User: How can a nanobody grip a site crowded with acidic side chains, where burying the hydrophobic patches risks leaving carboxylates without partners? The target is a GGDEF domain-containing protein from Bacillaceae.

Target: YATPVYDQEGLIAIQGVLRDISEKVELQQRLEYKVTHDALTNVYNRGFFESQLDYFNWKRDVPVAVLICDVDELKLVNDHFGHRVGDSLIRETAKLLNSTVIENGIVARIGGDEFAVIFINTELLHIEKYLTDLRKEIDLFNSVSRPYRVKISVGYAYSPSSLGKMDALFVEADKKMYEEKIGKRKLVEL

Starting nanobody: EVQLVESGGGLVQPGGSLRLSCAASGFTSSGFVMAWFRQAPGKEREGVSGINLLTGSTYYADSVKGRFTISSDNAKNTVYLQMNSLRPEDTAVYYCARGLPSHHKWGDAEYYNYWGKGTLVTVSS

Modelled complex:
């Protein structure tokens, strides 16, 4: 309602300020999303993952687990079918990880073919159930004919207390993931 | 304020030695792998050597194994790269980096959030 009286001009000015604030809030939310999320997969990015490791290491003590996941044979898929198909493999792996995660899980892509999950305020049995469900969902995904299969190597570590433990949890999870990866290479060669 | 400052670069003859130092300061975040990367003109940046400050594990590119040794002095927050038997192909700008790679990704620059400005190493007759 624009009119020539100063009160109505004041109302227009007030309305303009409210609209301007709303646009700024929306832009800030979009920028925050881009800073914290991986562009290919829309899960959290490496920077956000590292900030959460720091937070639970120094600021908040909870039962916690760290899980590291590596996408097997991504280079072979890229070489055979091109990077667009390899990107599809990465996207689908992220969807499977994220669709299976319980409410307190933080799923992140930490490298080209690596993902991590932080489970907060959790118990060891919840992690084992997550992995069981994830492998079922992977099997179901792989039951459909595609240029690639989703194959992952996984390791995790749990602590009932997060303060001062997050770096050691990451190292243990990484070690276990790599042991699984190497074990698969031995089986394939046989 | 987070800083990585490299030193020890210079001109050396083939077969010679140099010791690079990387002094770290202002770190309050996770990131316990420190690594040396190098970039020769016209080439991509490549991992040279790394050390996990938590476990003491060390990593080397195949091209430098047996010639280069990485070490740390935690009291000084400093990492060293001893470079022996230098070759002309070792000529590059050497960068110190700090991050949180998985161990088989230690040479992947994507995993490193903090970088020094680099120090030039020239191996020439």
């Amino acid at each position: 309602y624009a009119t020539p009286v100063y009160d109505q001009e004041g109302l227009i000015a007030i309305q303009g300020v409210l609209r301007d604030i709303s646009e700024k809030v929306e832009l800030q939310q979009r920028l925050e999303y881009k800073v914290t999320h991986d562009a290919l997969t829309n899960v959290y990015n490496r920077g956000f993952f590292e900030s959460q490791l720091d937070y639970f290491n120094w600021k908040r003590d909870v039962p916690v687990a760290v899980l590291i996941c590596d996408v097997d044979e991504l280079k072979l898929v890229n070489d055979h079918f091109g990077h667009r198909v390899g990107d599809s493999l990465i996207r689908e792996t992220a969807k499977l990880l994220n669709s299976t995660v319980i409410e307190n899980g933080i799923v992140a892509r930490i490298g080209g073919d690596e993902f991590a999950v932080i489970f907060i305020n959790t118990e060891l049995l919840h992690i084992e159930k997550y992995l069981t469900d994830l492998r079922k969902e992977i099997d179901l995904f792989n039951s459909v004919s595609r240029p690639y299969r989703v194959k992952i190597s996984v390791g995790y570590a749990y602590s009932p207390s997060s303060l001062g433990k997050m770096d050691a949890l990451f190292v243990e999870a990484d070690k276990k993931m790599y042991e699984e990866k190497i074990g698969k290479r031995k089986l394939v060669e046989l | 304020e987070v800083q990585l400052v490299e030193s020890g670069g210079g001109l050396v003859q083939p077969g010679g030695s140099l010791r690079l130092s990387c002094a770290a300061s202002g770190f309050t975040s996770s990131g316990f792998v420190m690594a040396w990367f190098r970039q020769a003109p016209g080439k991509e940046r490549e991992g040279v050597s790394g050390i996990n400050l938590l476990t003491g594990s060390t990593y080397y590119a195949d091209s430098v194994k047996g010639r280069f040794t990485i070490s740390s002095d935690n009291a000084k927050n400093t990492v060293y790269l001893q470079m022996n038997s230098l070759r002309p192909e070792d000529t590059a700008v050497y960068y110190c980096a700090r991050g949180l790679p998985s161990h088989h990704k230690w040479g992947d620059a994507e995993y490193y959030n903090y970088w020094g400005k680099g120090t030039l190493v020239t191996v020439s007759s």

Reply: It has to balance packing against hydrogen bonding and charge. All structures and binding changes here come from computation, not measurement. Numbering is sequential along each chain, with no antibody scheme, and each design is compared with the baseline, the best so far.

User: In the binder's CDR3, S102 and Y111 hydrogen-bond to target E114, and K105 pairs with target D113. Do S to T at position 102, K to Y at 105 and Y to R at 111 damage binding?

Reply: They do; predicted binding suffers greatly. No reliable pose emerges, perhaps because several partners of this acidic pair change at once.

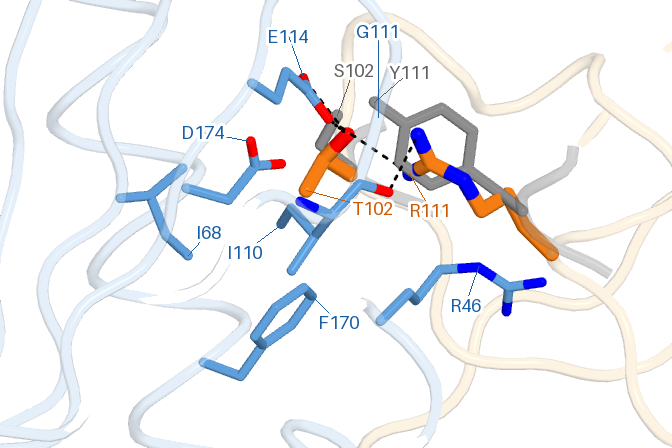
Y to R at 111 and S to T at 102 near target E114, with old side chains gray, new ones orange and target residues blue. The close-ups each come from a single predicted structure, whose polar contacts are dashed; some don't hold up in repeat predictions, and the text doesn't count them.

User: Binder P101 grazes target F170, while H104 bonds to target D70 and lies against Y178. Are P to G at position 101, H to R at 104 and K to S at 105 likely to reinforce the interaction?

Reply: No, they likely undermine it severely, leaving the placement uncertain. Glycine may loosen the loop, and serine cannot keep lysine's salt bridge.

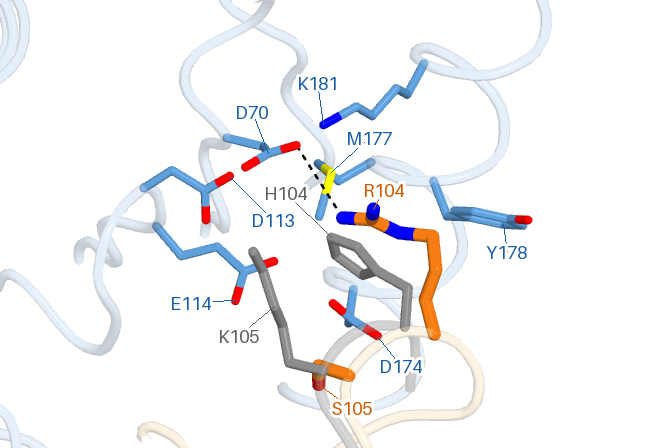
H to R at 104 and K to S at 105, near target D70, D113 and Y178.

User: L54 in CDR2 rests against target D167 and V171. Is L to F at position 54, with P to R at 101 and Y to E at 111, favourable or unfavourable?

Reply: Strongly unfavourable in the prediction. Without a dependable structure, contacts cannot identify the cause.

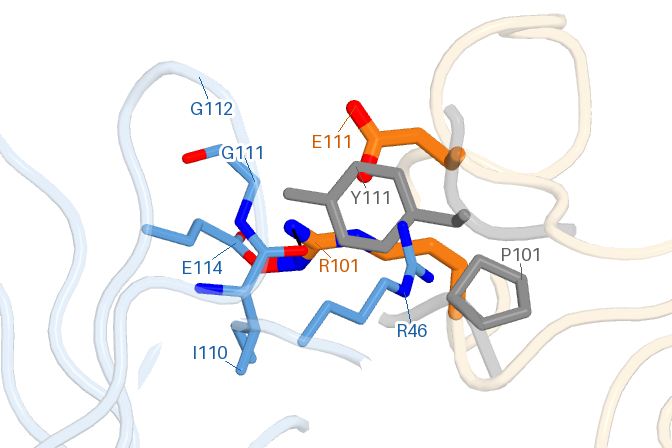
Y to E at 111 and P to R at 101, near target R46 and E114.

User: Binder Y111 also covers target I110 and G111. Do P to Y at position 101 and Y to P at 111 harm binding?

Reply: Yes, modelled binding falls sharply, with no settled pose. Relocating a proline may distort CDR3.

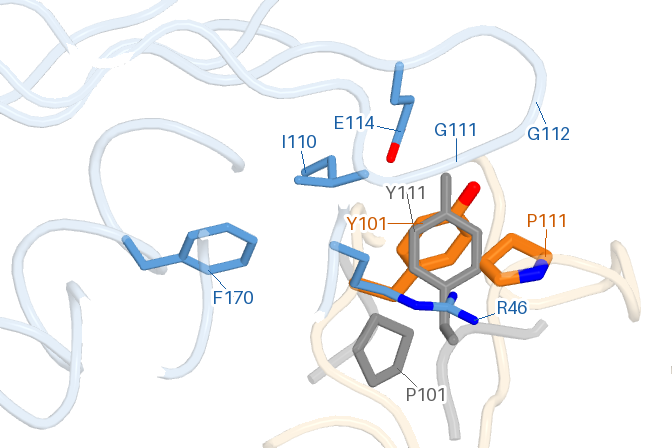
Y to P at 111 and P to Y at 101, near target I110, G111 and F170.

User: F32 in CDR1 touches target D167. Would F to P at position 32, L to I at 54 and S to T at 102 strengthen the interaction?

Reply: Yes, it is predicted to strengthen, and all three enter the baseline. P32 meets target V171, I54 touches target D167, and H104 moves its bond from target D70 to E114. T102 keeps its bond to target E114 and packs against E114, F170 and D174. Its extra methyl plausibly fills space while preserving the hydroxyl, though no substitution is tested alone.

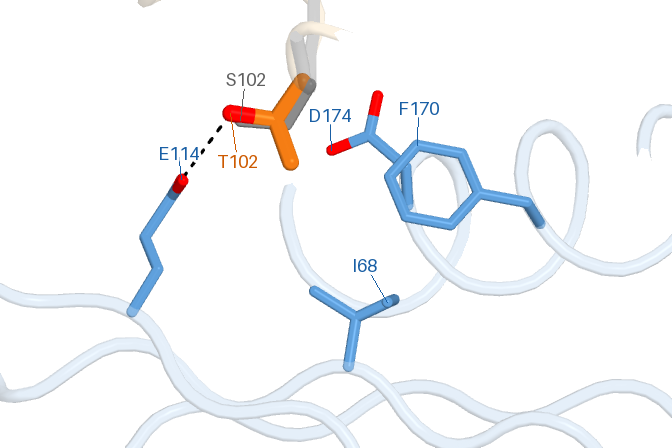
S to T at 102, among target E114, F170 and D174.

User: Binder L100 contacts target F170, and Y111 now also reaches target R46. Are L to Y at position 100 and Y to E at 111 favourable or unfavourable?

Reply: Neither; the prediction looks neutral, so the baseline stays. Y100 adds packing on target E50 and L53 and a bond to D167. E111 forms a salt bridge with target R46 but approaches the like-charged E114, so gains and costs may cancel.

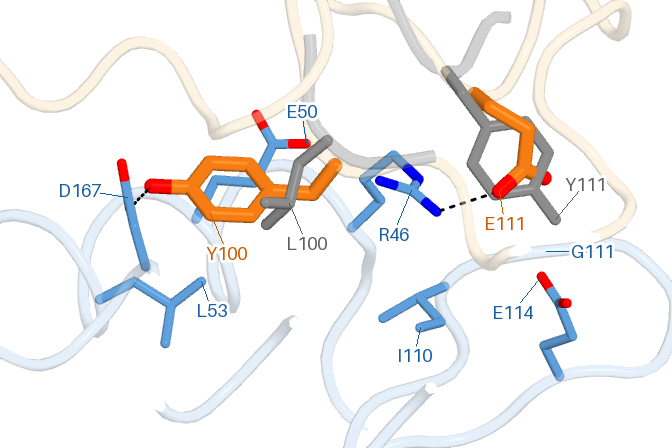
L to Y at 100 and Y to E at 111, near target R46, E50, E114 and D167.

User: Binder I54 touches target D167, while T102 and H104 bond to target E114. Do I to G at position 54, T to S at 102 and H to R at 104 damage binding?

Reply: They do; computed binding suffers badly, and no trustworthy pose remains. Trimming two side chains probably sacrifices packing, and arginine may fit poorly.

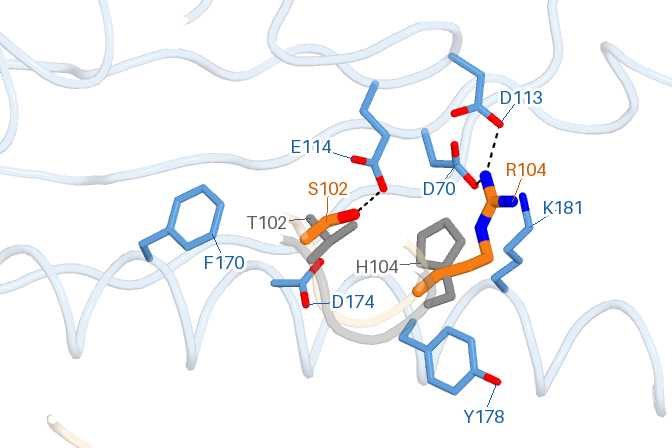
H to R at 104 and T to S at 102, near target E114, D174 and Y178.

User: Binder T28 and Y112 only brush target W58 and R46, respectively. Are T to S at position 28, Y to F at 111 and Y to W at 112 likely to reinforce binding?

Reply: No, a large loss is expected, with the pose unresolved. Phenylalanine lacks the hydroxyl for target E114, but the bulky tryptophan could also be responsible.

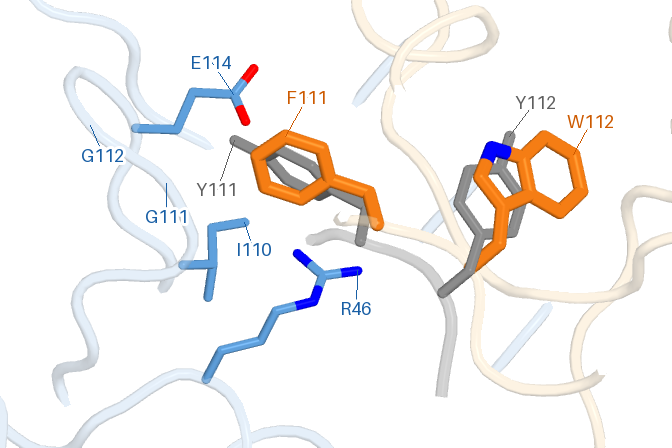
Y to F at 111 and Y to W at 112, near target R46 and E114.

User: Binder T55 skims target V171, and L100 still meets target F170. How do T to D at position 55 and L to W at 100 fare?

Reply: Favourably, by prediction, and both join the baseline. D55 remains peripheral, whereas W100 spreads over target E50, L53 and F170 and hydrogen-bonds to D167. The indole's broad face and NH suit this mixed surface, making it the likelier contributor.

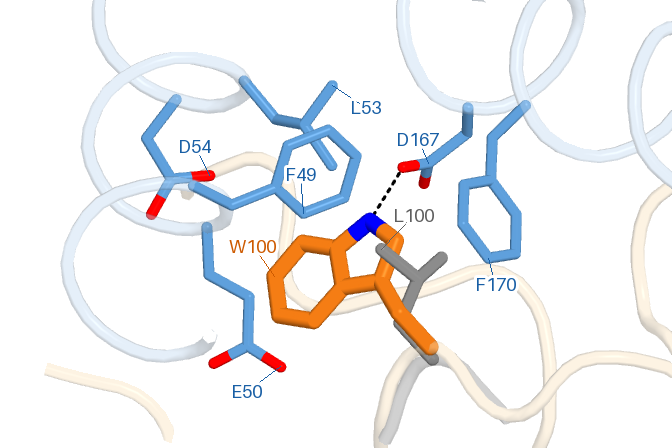
L to W at 100, among target E50, L53, D167 and F170.

User: Binder P32 now contacts target D167 and V171, while H104 and Y111 bond to target E114. Do P to K at position 32, H to Q at 104 and Y to N at 111 hurt?

Reply: They do; predicted binding drops steeply. K32 keeps only target D167, Q104 rests on target Y178, and N111 hardly reaches the surface. Losing both bonds to target E114, plus W100's bond to target D167, probably contributes.

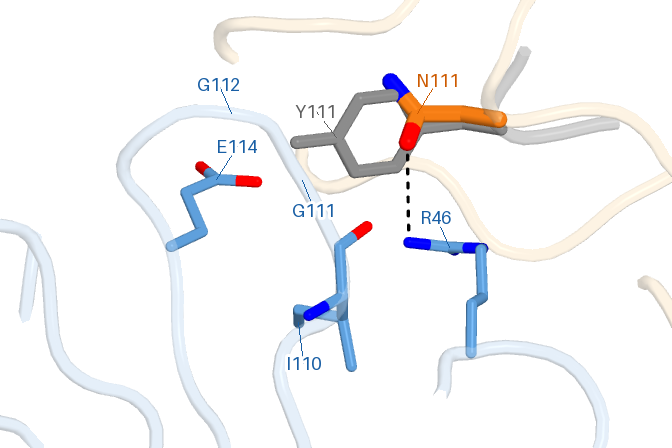
Y to N at 111, near target R46, I110 and E114.

User: Binder T102 nestles against target E114 and D174, and K105 pairs with target D113. Would P to K at position 32, T to K at 102 and K to N at 105 reinforce the interaction?

Reply: No, it is predicted to weaken greatly, without a credible pose. Despite the nearby acids, lysine may be too long for threonine's niche.

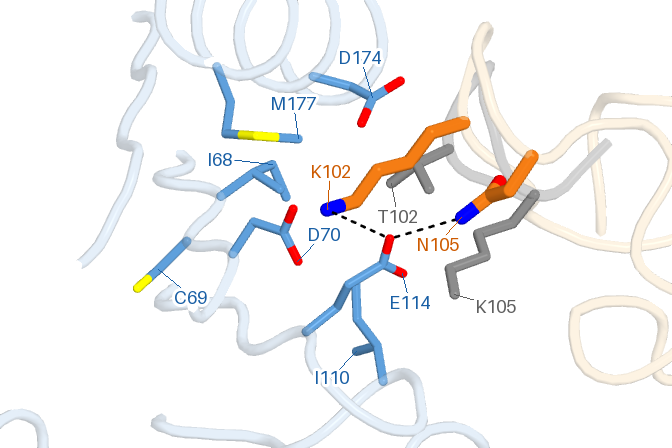
T to K at 102 and K to N at 105, near target I68, E114 and D174.

User: Binder H103 bonds to target D174 and touches Y178, while E110's backbone bonds to target R46. Are H to I at position 103, E to D at 110 and Y to R at 111 favourable or unfavourable?

Reply: Neither; computed binding is about level, and the baseline stands. Backbone bonds at 103 and 110 persist, and I103 lies along target D174, K175 and Y178. R111 forms a salt bridge with target E114, perhaps offsetting lost ring packing.

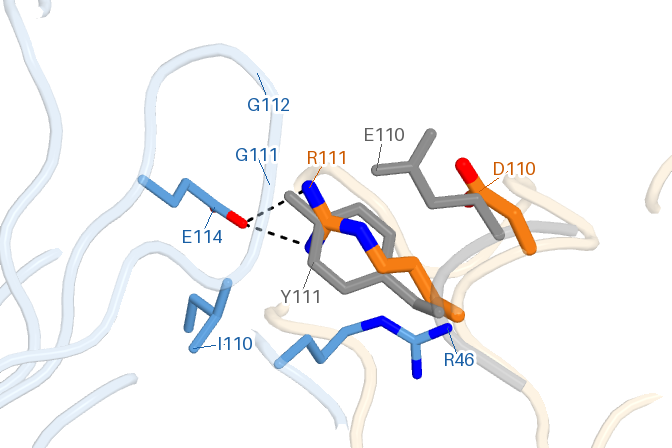
Y to R at 111 and E to D at 110, near target R46 and E114.

User: Binder W100 covers target E50, L53 and F170. Do W to I at position 100, P to S at 101 and T to K at 102 damage binding?

Reply: Yes, heavily in the model, which finds no convincing placement. Removing the indole while crowding position 102 could disrupt the interface's centre.

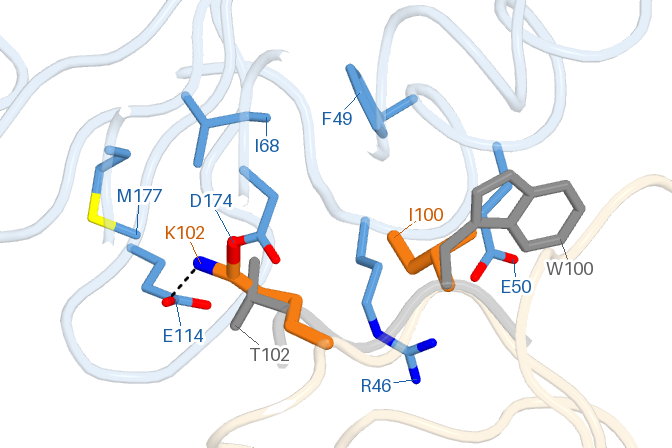
W to I at 100 and T to K at 102, near target E50, E114 and D174.

User: Binder Y111 engages target I110 and E114, but Y112 has no lasting contact. Is Y to S at both positions 111 and 112 likely to strengthen binding?

Reply: No, it is expected to weaken. S111 makes a backbone bond to target R46 but seems too short to replace tyrosine's contacts. H103 also loses a bond to target D174.

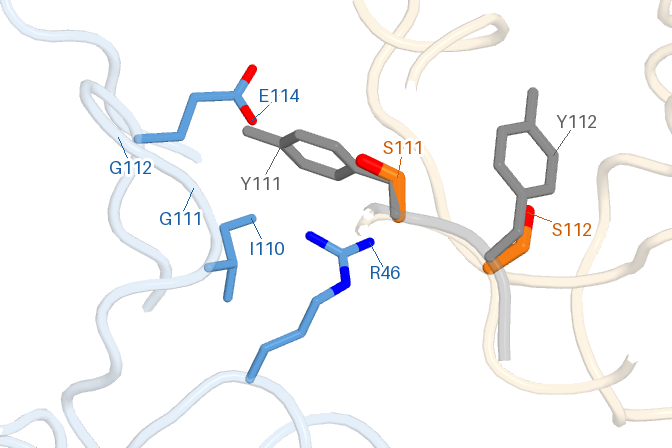
Y to S at 111 and 112, near target R46, I110 and E114.

User: Binder T28 now leans on target W58, and P101 still grazes target F170. Are T to W at position 28 and P to F at 101 favourable?

Reply: They are predicted to be very unfavourable. Both rings make only glancing contacts, which hardly explains so large a loss; proline may matter for loop shape.

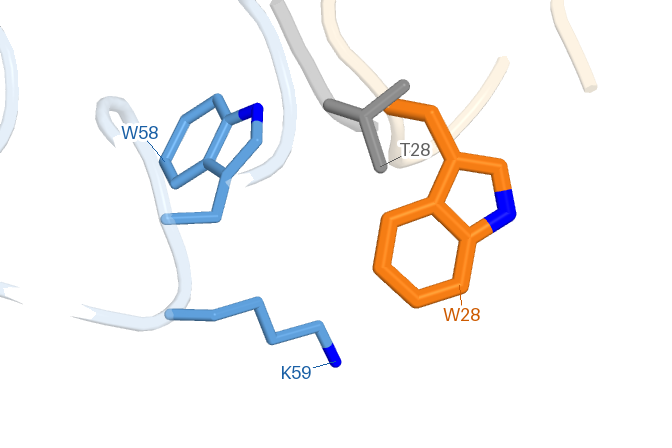
T to W at 28, near target W58 and K59.

User: Binder S29 touches target N57 and W58 and bonds to D167; K105 retains its salt bridge. Do S to N at position 29 and K to L at 105 impair binding?

Reply: They do; modelled binding suffers. Both new residues scarcely touch the target, and Y111 loses its bond to target E114. Leucine's inability to partner target D113 is one plausible cost.

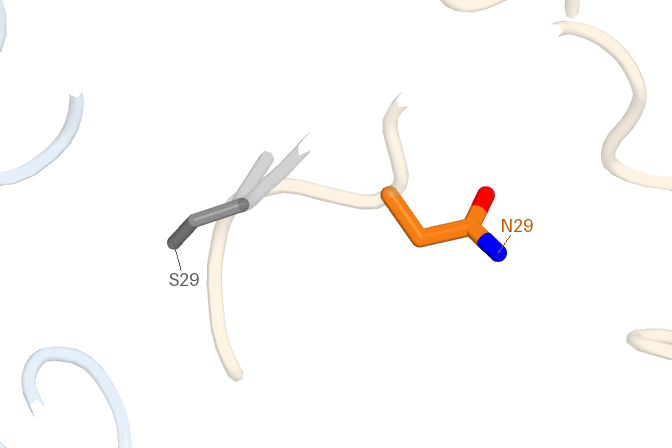
S to N at 29, with the old binder laid onto the new pose and no target residue close enough to draw.

User: Binder H103 engages target D174 and Y178, K105 target D113, and E110 target R46. Would H to I at position 103, K to Y at 105 and E to D at 110 reinforce the interaction?

Reply: Yes, the prediction improves, and this becomes the baseline. I103 adds packing on target K175, D110 keeps the backbone bond, and Y105 bonds to target D113 while covering D113 and E114. The substitutions at 103 and 110 look neutral alongside R111, so gaining Y105, keeping Y111, or both may make the difference.

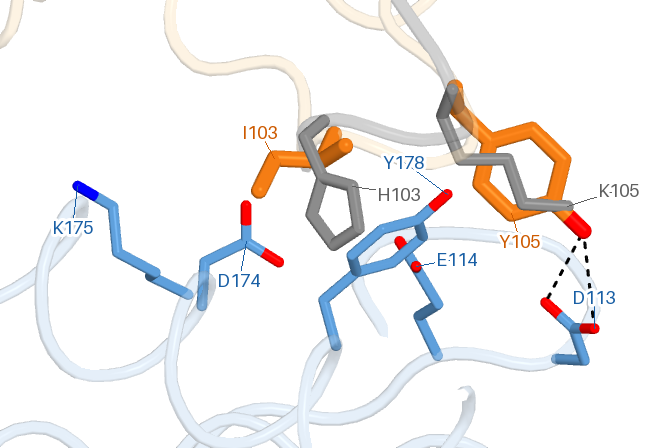
H to I at 103 and K to Y at 105, near target D113, E114, K175 and Y178.

User: Binder T28 now just brushes target W58, as S30 and G31 do target D167. Are T to L at position 28, S to D at 30 and G to T at 31 favourable or unfavourable?

Reply: Markedly unfavourable by prediction, with no reliable pose. Aspartate may repel target D54 and D167, and replacing glycine may strain CDR1.

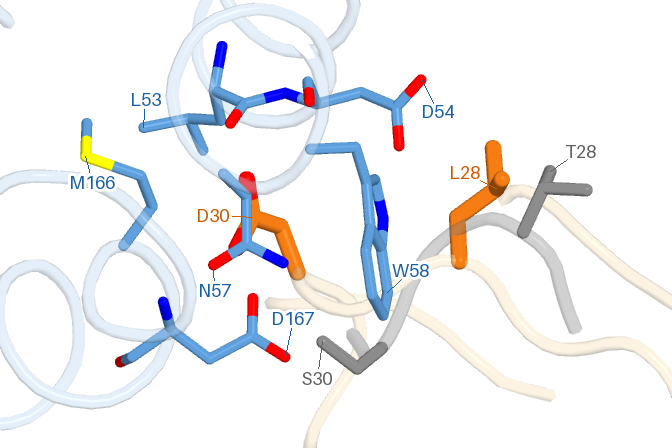
S to D at 30 and T to L at 28, laid onto the earlier design's pose near target D54, W58 and D167.

User: Which design is best overall?

Reply: The one carrying P32, I54, D55, W100, T102, I103, Y105 and D110. It is predicted to bind far better than the start, with a confidently modelled interface.

Final nanobody: EVQLVESGGGLVQPGGSLRLSCAASGFTSSGPVMAWFRQAPGKEREGVSGINLIDGSTYYADSVKGRFTISSDNAKNTVYLQMNSLRPEDTAVYYCARGWPTIHYWGDADYYNYWGKGTLVTVSS

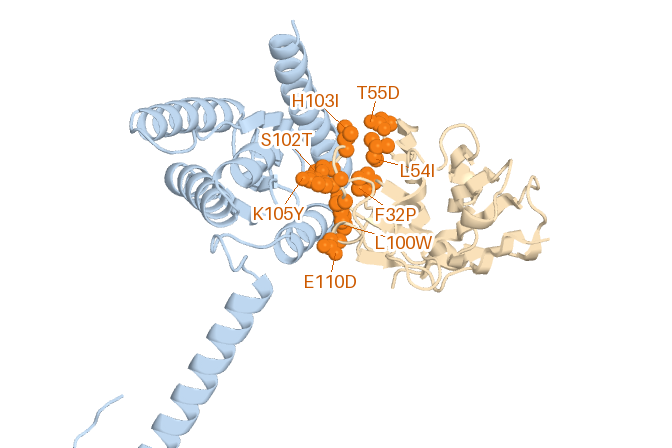
The final complex, with the target pale blue, the binder pale orange and side chains that differ from the start as orange spheres.

User: What does this target want from a binder?

Reply: The predictions favour side chains that pack while donating a hydrogen bond to an acid. CDR3 carries most of the interface: W100 against target L53, F170 and D167, compact T102 against target E114, Y105 against target D113, and Y111 against target R46, I110 and E114. Binder I103 adds hydrophobic packing, backbone bonds from 103 and 110 hold target D174 and R46, and binder N113 bonds to target E50. Modest nonpolar residues at binder positions 32 and 54 cover target V171.

Positive charge alone is not enough, since no design introducing lysine or arginine is predicted to improve. The predictions also disfavour lysine at 102, small residues at 111, replacing P101, and added bulk at 28 to 31, though each warning rests on substitutions made in combination.